User: The target is a Bradyrhizobium signal transduction histidine kinase dimerisation/phosphoacceptor domain-containing protein: MKAANGADSLDAPVELVRTYIAVVNAITANVLNAQAGSEWLSAEPQNLEEVRRSLNSIADDGMRAGEALVRLRSLMEKVSIVDGACGP

The starting nanobody, numbered sequentially like the target, is: QVQLVESGGGLVQPGGSLRLSCAASGFTISDYAMGWYRQAPGKQRELVARFFSESYKTYADSVKGRFTISGDNAKNTVYLQMNSLKPEDTAVYYCNAQDIVLILLGRGDRYWGQGTQVTVSS

Predicted structure:
């Protein structure tokens, strides 16, 4: 495409906020899956398959939060970095 | 003041369908993790379905594929669509809400509705 498009021109502050929200959502999901796993573990009889599914979801949400945090750090570094490019 | 009012329960034949509603007031459902629990006579209350955003819905294995949780932000209402109902689904169904911010702080109070009876019987 020869012309700029609107989706690609979103500024850094908007992308920073979106990335922060992604971190919050991943952590929230993580806590809720831990709560669900604990409830299934306390059940009578225990539902160990539901506990296992909750643990797998916790791991997935943790990795999603990690990915978002890496992106968040990159965005924050761009705001603070002065470009001191080396001459030839 | 947080209030949750369930409706839509009733008597239904096996294989039938029901749609439960949970009308929320005193908060916006998009700020809360919303869910459905059920309690059969002589049994512990158990999680049926929960969601807090479009990317997070969870179901008990016993209802997966048959029940669907959804929300309508405009009506501030959460639904549980229950299809292919079985006698084992007979219970009082409770709506549940937890403030997402308070969950993250480890201090989430759980709010409950009064419950709505679902009876699946021939």

Advisor: All structures and outcomes here are a model's predictions, unverified by measurement.

User: Does Y56R+Q98H+I103L make the binder stick better? Y56 in CDR2 touches target A29 and L32 and hydrogen-bonds to N33. In CDR3, Q98 hydrogen-bonds to target Q35, and I103 touches V31 and L32.

Advisor: No, predicted binding is far worse, so the start remains the running best. No reliable pose emerges, and the three substitutions cannot be separated.

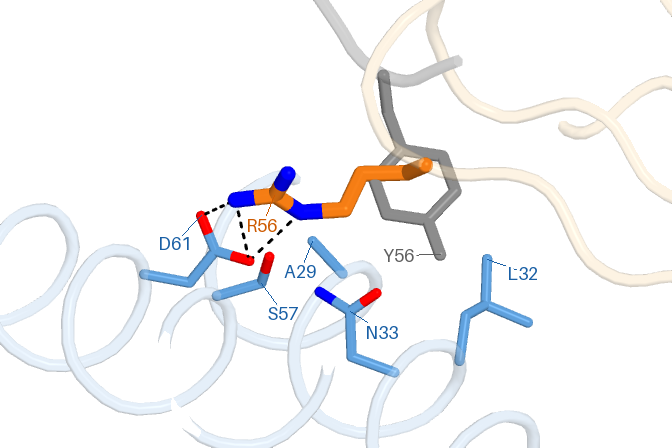
Y56R near target A29, L32 and N33, with the old side chain gray, the new orange and target residues blue. Throughout, dashed lines are the polar contacts of just the one model drawn; the text counts only contacts that most of the models share.

User: Is Y56L+Q98N, changing two of those same contacts, a weaker or stronger partner?

Advisor: Much weaker, the prediction suggests, again without a settled pose. Leucine cannot make tyrosine's hydrogen bond, and asparagine may be too short to reach target Q35.

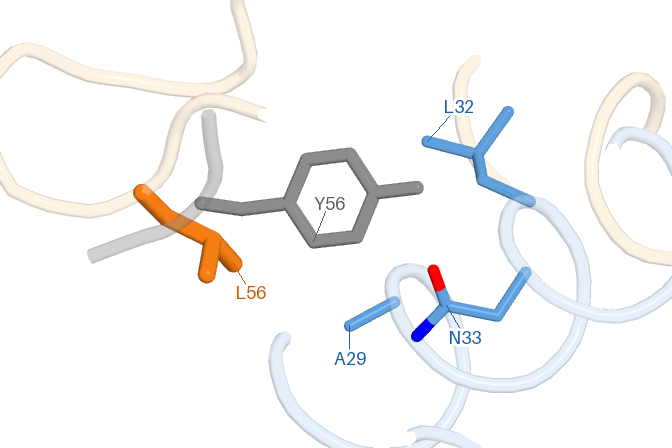
Y56L laid onto the earlier pose, beside target A29, L32 and N33.

User: Does Y32F+S53N+T58D sacrifice binding strength? These CDR1 and CDR2 residues have no steady target contact.

Advisor: No, predicted strength improves, and this becomes the running best. Binder D58 forms a salt bridge with target R53, N53 grazes target N25, and F32 makes no lasting contact. The new charge pair plausibly helps, although binder F52 and L104 lose some packing.

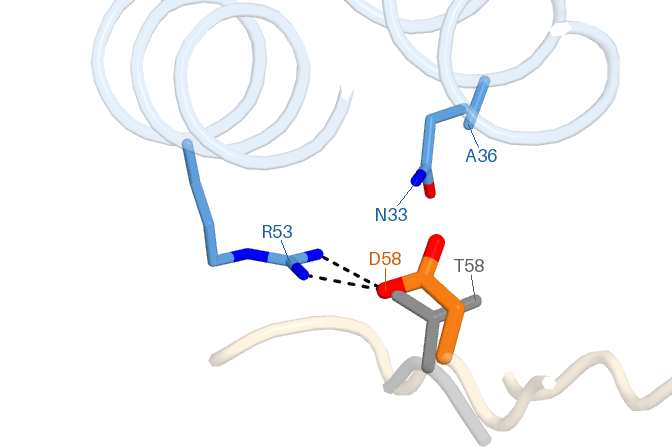
T58D with target N33, A36 and R53.

User: Would F52W+Y56G be a step backward? F52 in CDR2 rests on target N25 and T28, while Y56 covers A29, L32 and N33.

Advisor: Yes, modelled binding worsens greatly. Binder W52 touches target T28, A29 and L32, but G56 makes no steady contact. The larger ring at 52 apparently cannot replace the tyrosine's packing and hydrogen bond.

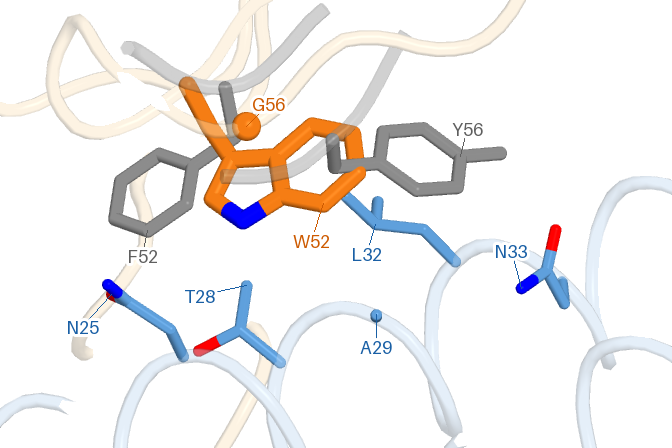
F52W+Y56G with target N25, T28, A29, L32 and N33.

User: With S55L+R110S, would the complex be more or less stable? S55 in CDR2 brushes target N25. R110 in CDR3 hydrogen-bonds to target Q35 and pairs with E39.

Advisor: Far less stable in the model, which cannot place the binder confidently. Serine lacks arginine's reach and charge, a likely cost, though the leucine may also contribute.

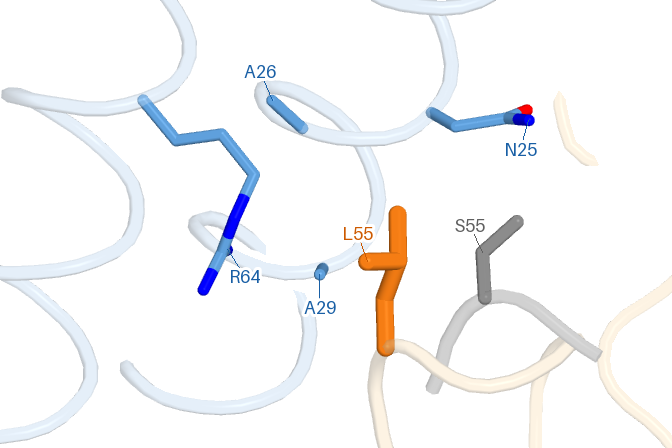
S55L near target N25, A26, A29 and R64.

User: Does S55V+Y56E hold the target more firmly than the running best? It replaces the light touch on target N25 and the ring over A29, L32 and N33.

Advisor: No, it is expected to hold far less firmly. V55 has no steady contact, while E56 meets target N25 and forms a salt bridge with R64. Binder Y37 loses target E39, and R50 loses Q35, so the new bridge seems to come with a poorer fit elsewhere.

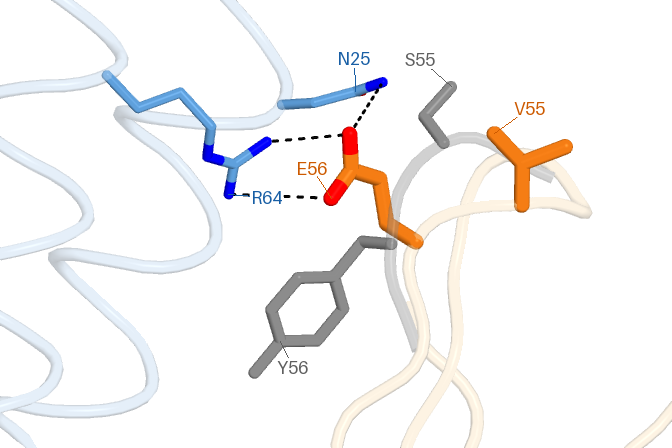
S55V+Y56E near target N25 and R64, with the old binder laid onto the new pose.

User: Does V101A+I103L improve binding? In CDR3, V101 has no steady contact, and I103 now touches only target V31.

Advisor: Yes, predicted binding improves, and both substitutions join the running best. L103 covers target V31 and L32, binder L104 gains V31, and A101 stays out of contact. Leucine's shape may suit this hydrophobic patch, though the alanine could also help the loop settle.

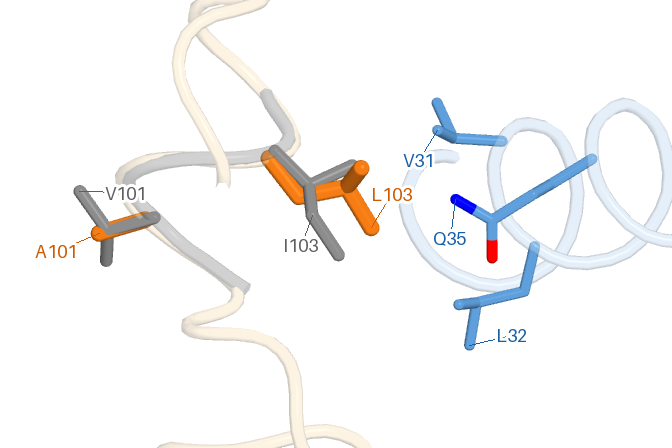
V101A+I103L with target V31, L32 and Q35.

User: Is Y56R+R110E a weaker or stronger partner? Y56 still lies over target A29, L32 and N33, and R110 pairs with E39.

Advisor: Far weaker, by prediction, with no dependable pose. It probably suffers both from losing the ring and from bringing a negative charge toward target E39.

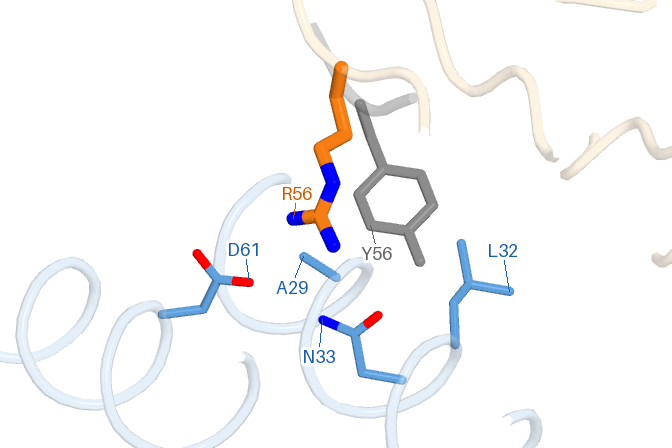
Y56R laid onto the earlier pose, near target A29, L32 and N33.

User: Does A33N+Y56R sacrifice strength? Binder A33 in CDR1 touches target L32, as Y56 does.

Advisor: Yes, much predicted strength is lost, and the pose is uncertain. Both substitutions put polar groups beside a hydrophobic leucine, which may be unfavorable.

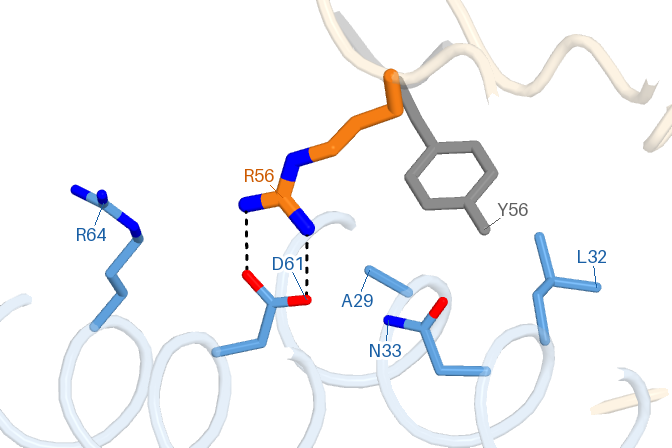
Y56R near target A29, L32, N33, D61 and R64.

User: Would A33P+Y59L be a step backward? Binder A33 touches target L32, and Y59 in CDR2 hydrogen-bonds through its backbone to target R53.

Advisor: No, the prediction is more like standing still, so the running best stays. P33 and L59 keep those contacts, though binder R50 and L104 lose some of theirs. Compact, nonpolar proline seems to fit, and a backbone bond need not depend on the side chain.

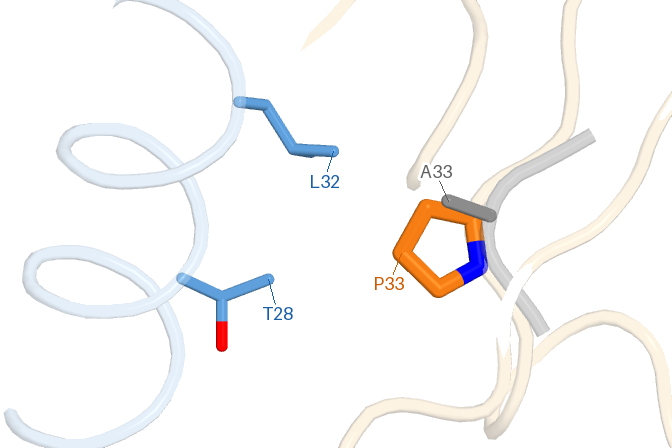
A33P beside target T28 and L32.

User: Would A33W+L104T make the complex more or less stable? Binder A33 sits against target L32, and L104 in CDR3 against V31.

Advisor: Much less stable, as computed, with no convincing placement. Tryptophan may crowd a small space, while threonine offers less hydrophobic surface than leucine.

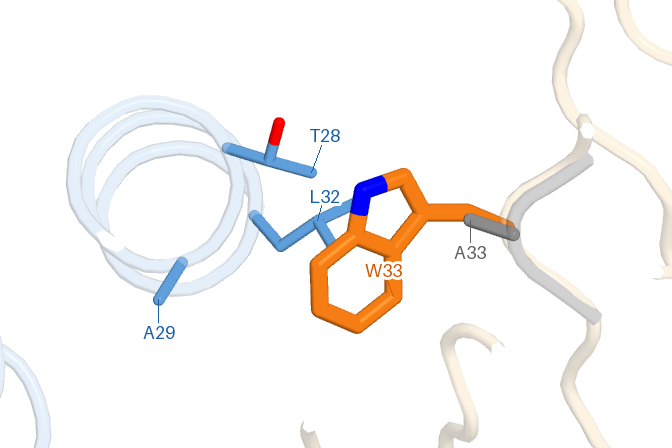
A33W laid onto the earlier pose, by target T28, A29 and L32.

User: Does Y56W+L103I+L104M hold the target more firmly? Y56 covers target A29, L32 and N33, L103 touches V31 and L32, and L104 touches V31.

Advisor: No, about as firmly in the model, and the running best is unchanged. W56 keeps target A29 and L32 but loses N33. I103 touches target T28 and V31, and M104 reaches V24 and I27. Binder F52 gains packing, while R50 loses its bonds to target Q35 and E39. Retaining an aromatic ring and hydrophobic side chains may be what preserves the fit.

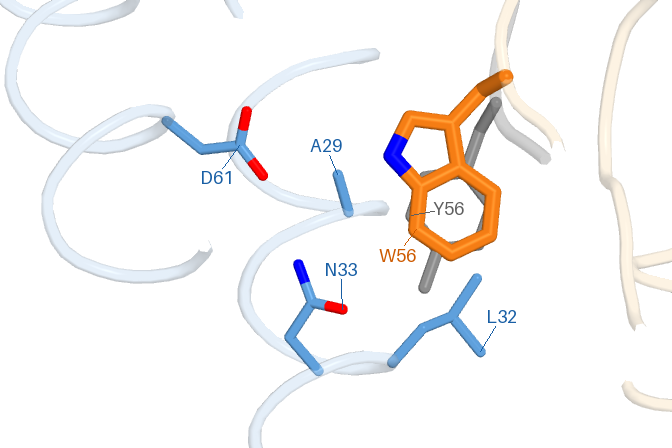
Y56W with target A29, L32, N33 and D61.

User: Does R50V+L104R make the binder stick better? R50 in CDR2 lies against target L32, hydrogen-bonds to its backbone and to Q35, and pairs with E39. L104 touches target V31.

Advisor: No, computed binding is far worse, and no trustworthy pose appears. Valine cannot make those polar bonds, and a charge at 104 probably suits the hydrophobic patch poorly.

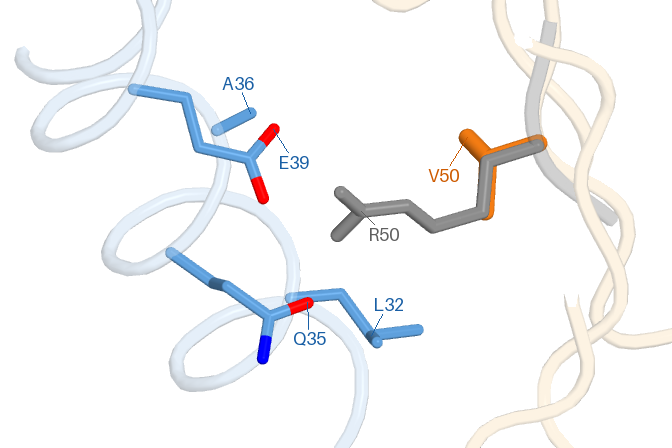
R50V laid onto the earlier pose, near target L32, Q35, A36 and E39.

User: Is S55N+R110E a weaker or stronger partner? S55 skims target N25, and R110 bridges to E39.

Advisor: Much weaker, it appears from the model. N55 still skims target N25, but E110 now sits near the like-charged E39. Repulsion replacing attraction is the likely cause, and new packing of binder L47 on target W40 does not compensate.

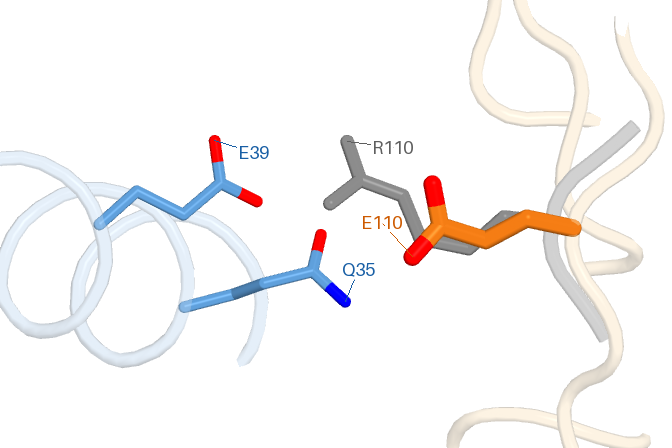
R110E with target Q35 and E39.

User: Does R50Y+N53Y sacrifice strength? R50 engages target L32, Q35 and E39, and binder N53 now hydrogen-bonds to target N25.

Advisor: Yes, predicted strength falls sharply. Y50 touches target L32 and hydrogen-bonds to N33, while Y53 rests on V24 and N25. Binder R45 picks up target E39, but Y37 loses it, and Y56 loses L32. The two rings seem to disrupt the surrounding contacts.

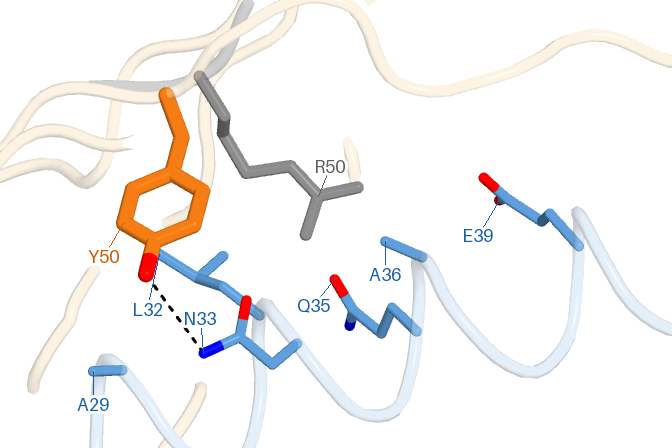
R50Y with target L32, N33, Q35 and E39.

User: Would F52N+N53E+Q98P be a step backward? F52 touches target T28, while binder N53 and Q98 hydrogen-bond to target N25 and Q35, respectively.

Advisor: Yes, a large one in the prediction, leaving the pose unresolved. Proline cannot make glutamine's hydrogen bond and may distort CDR3, but either CDR2 substitution could also matter.

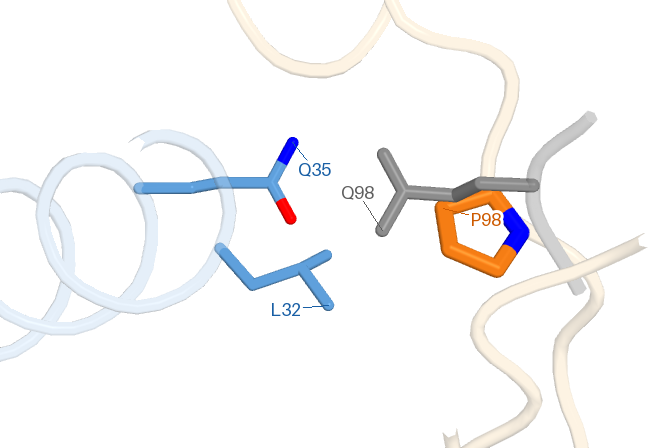
Q98P laid onto the earlier pose, near target L32 and Q35.

User: With F52A+S55T, would the complex be more or less stable? F52 rests on target T28, and S55 grazes N25.

Advisor: More stable, the model predicts, making this the running best. A52 only brushes target T28 and L32, and T55 still grazes N25. Binder N53 gains packing on target N25, while R50 loses its salt bridge to E39. These contacts do not clearly explain the gain.

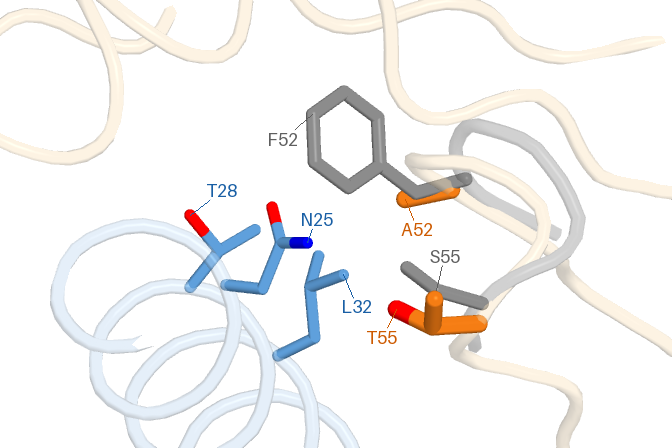
F52A+S55T with target N25, T28 and L32.

User: Which design is best overall?

Advisor: That last one, carrying Y32F+F52A+S53N+S55T+T58D+V101A+I103L. It is predicted to bind far better than the start, with moderate confidence in the interface. Its sequence is: QVQLVESGGGLVQPGGSLRLSCAASGFTISDFAMGWYRQAPGKQRELVARFANETYKDYADSVKGRFTISGDNAKNTVYLQMNSLKPEDTAVYYCNAQDIALLLLGRGDRYWGQGTQVTVSS

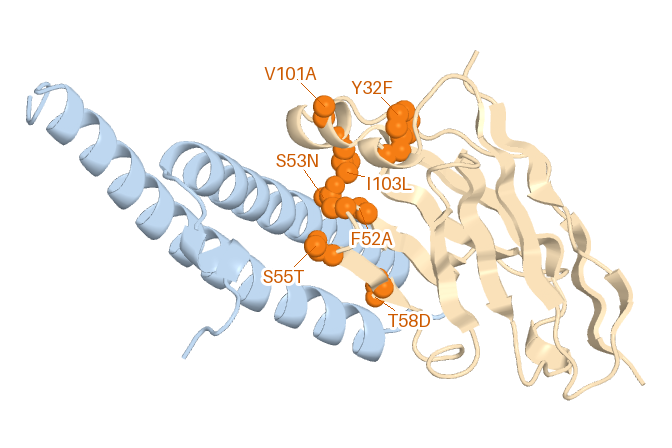
The final complex, with the target pale blue, the binder pale orange and side chains that differ from the start as orange spheres.

User: What does this target want from a binder?

Advisor: The predictions favor hydrophobic cover for the target helix from I27 to L32: an aromatic at binder position 56, a compact nonpolar residue at 33, and side chains such as leucine at 103 and 104. Around that patch, they favor matched polar partners. Binder R50 and Q98 bond to target Q35, Y37 and R110 to E39, and N53 to N25, while the acidic D58 and D61 pair with target R53. Position 52 needs no ring, and 55 accepts serine or threonine.

They disfavor nonaromatic residues at binder position 56, tryptophan or asparagine at 33, polar residues at 104, replacing R50 or Q98, and removing or reversing the charge at 110. Because every design changes several positions, each preference remains an inference.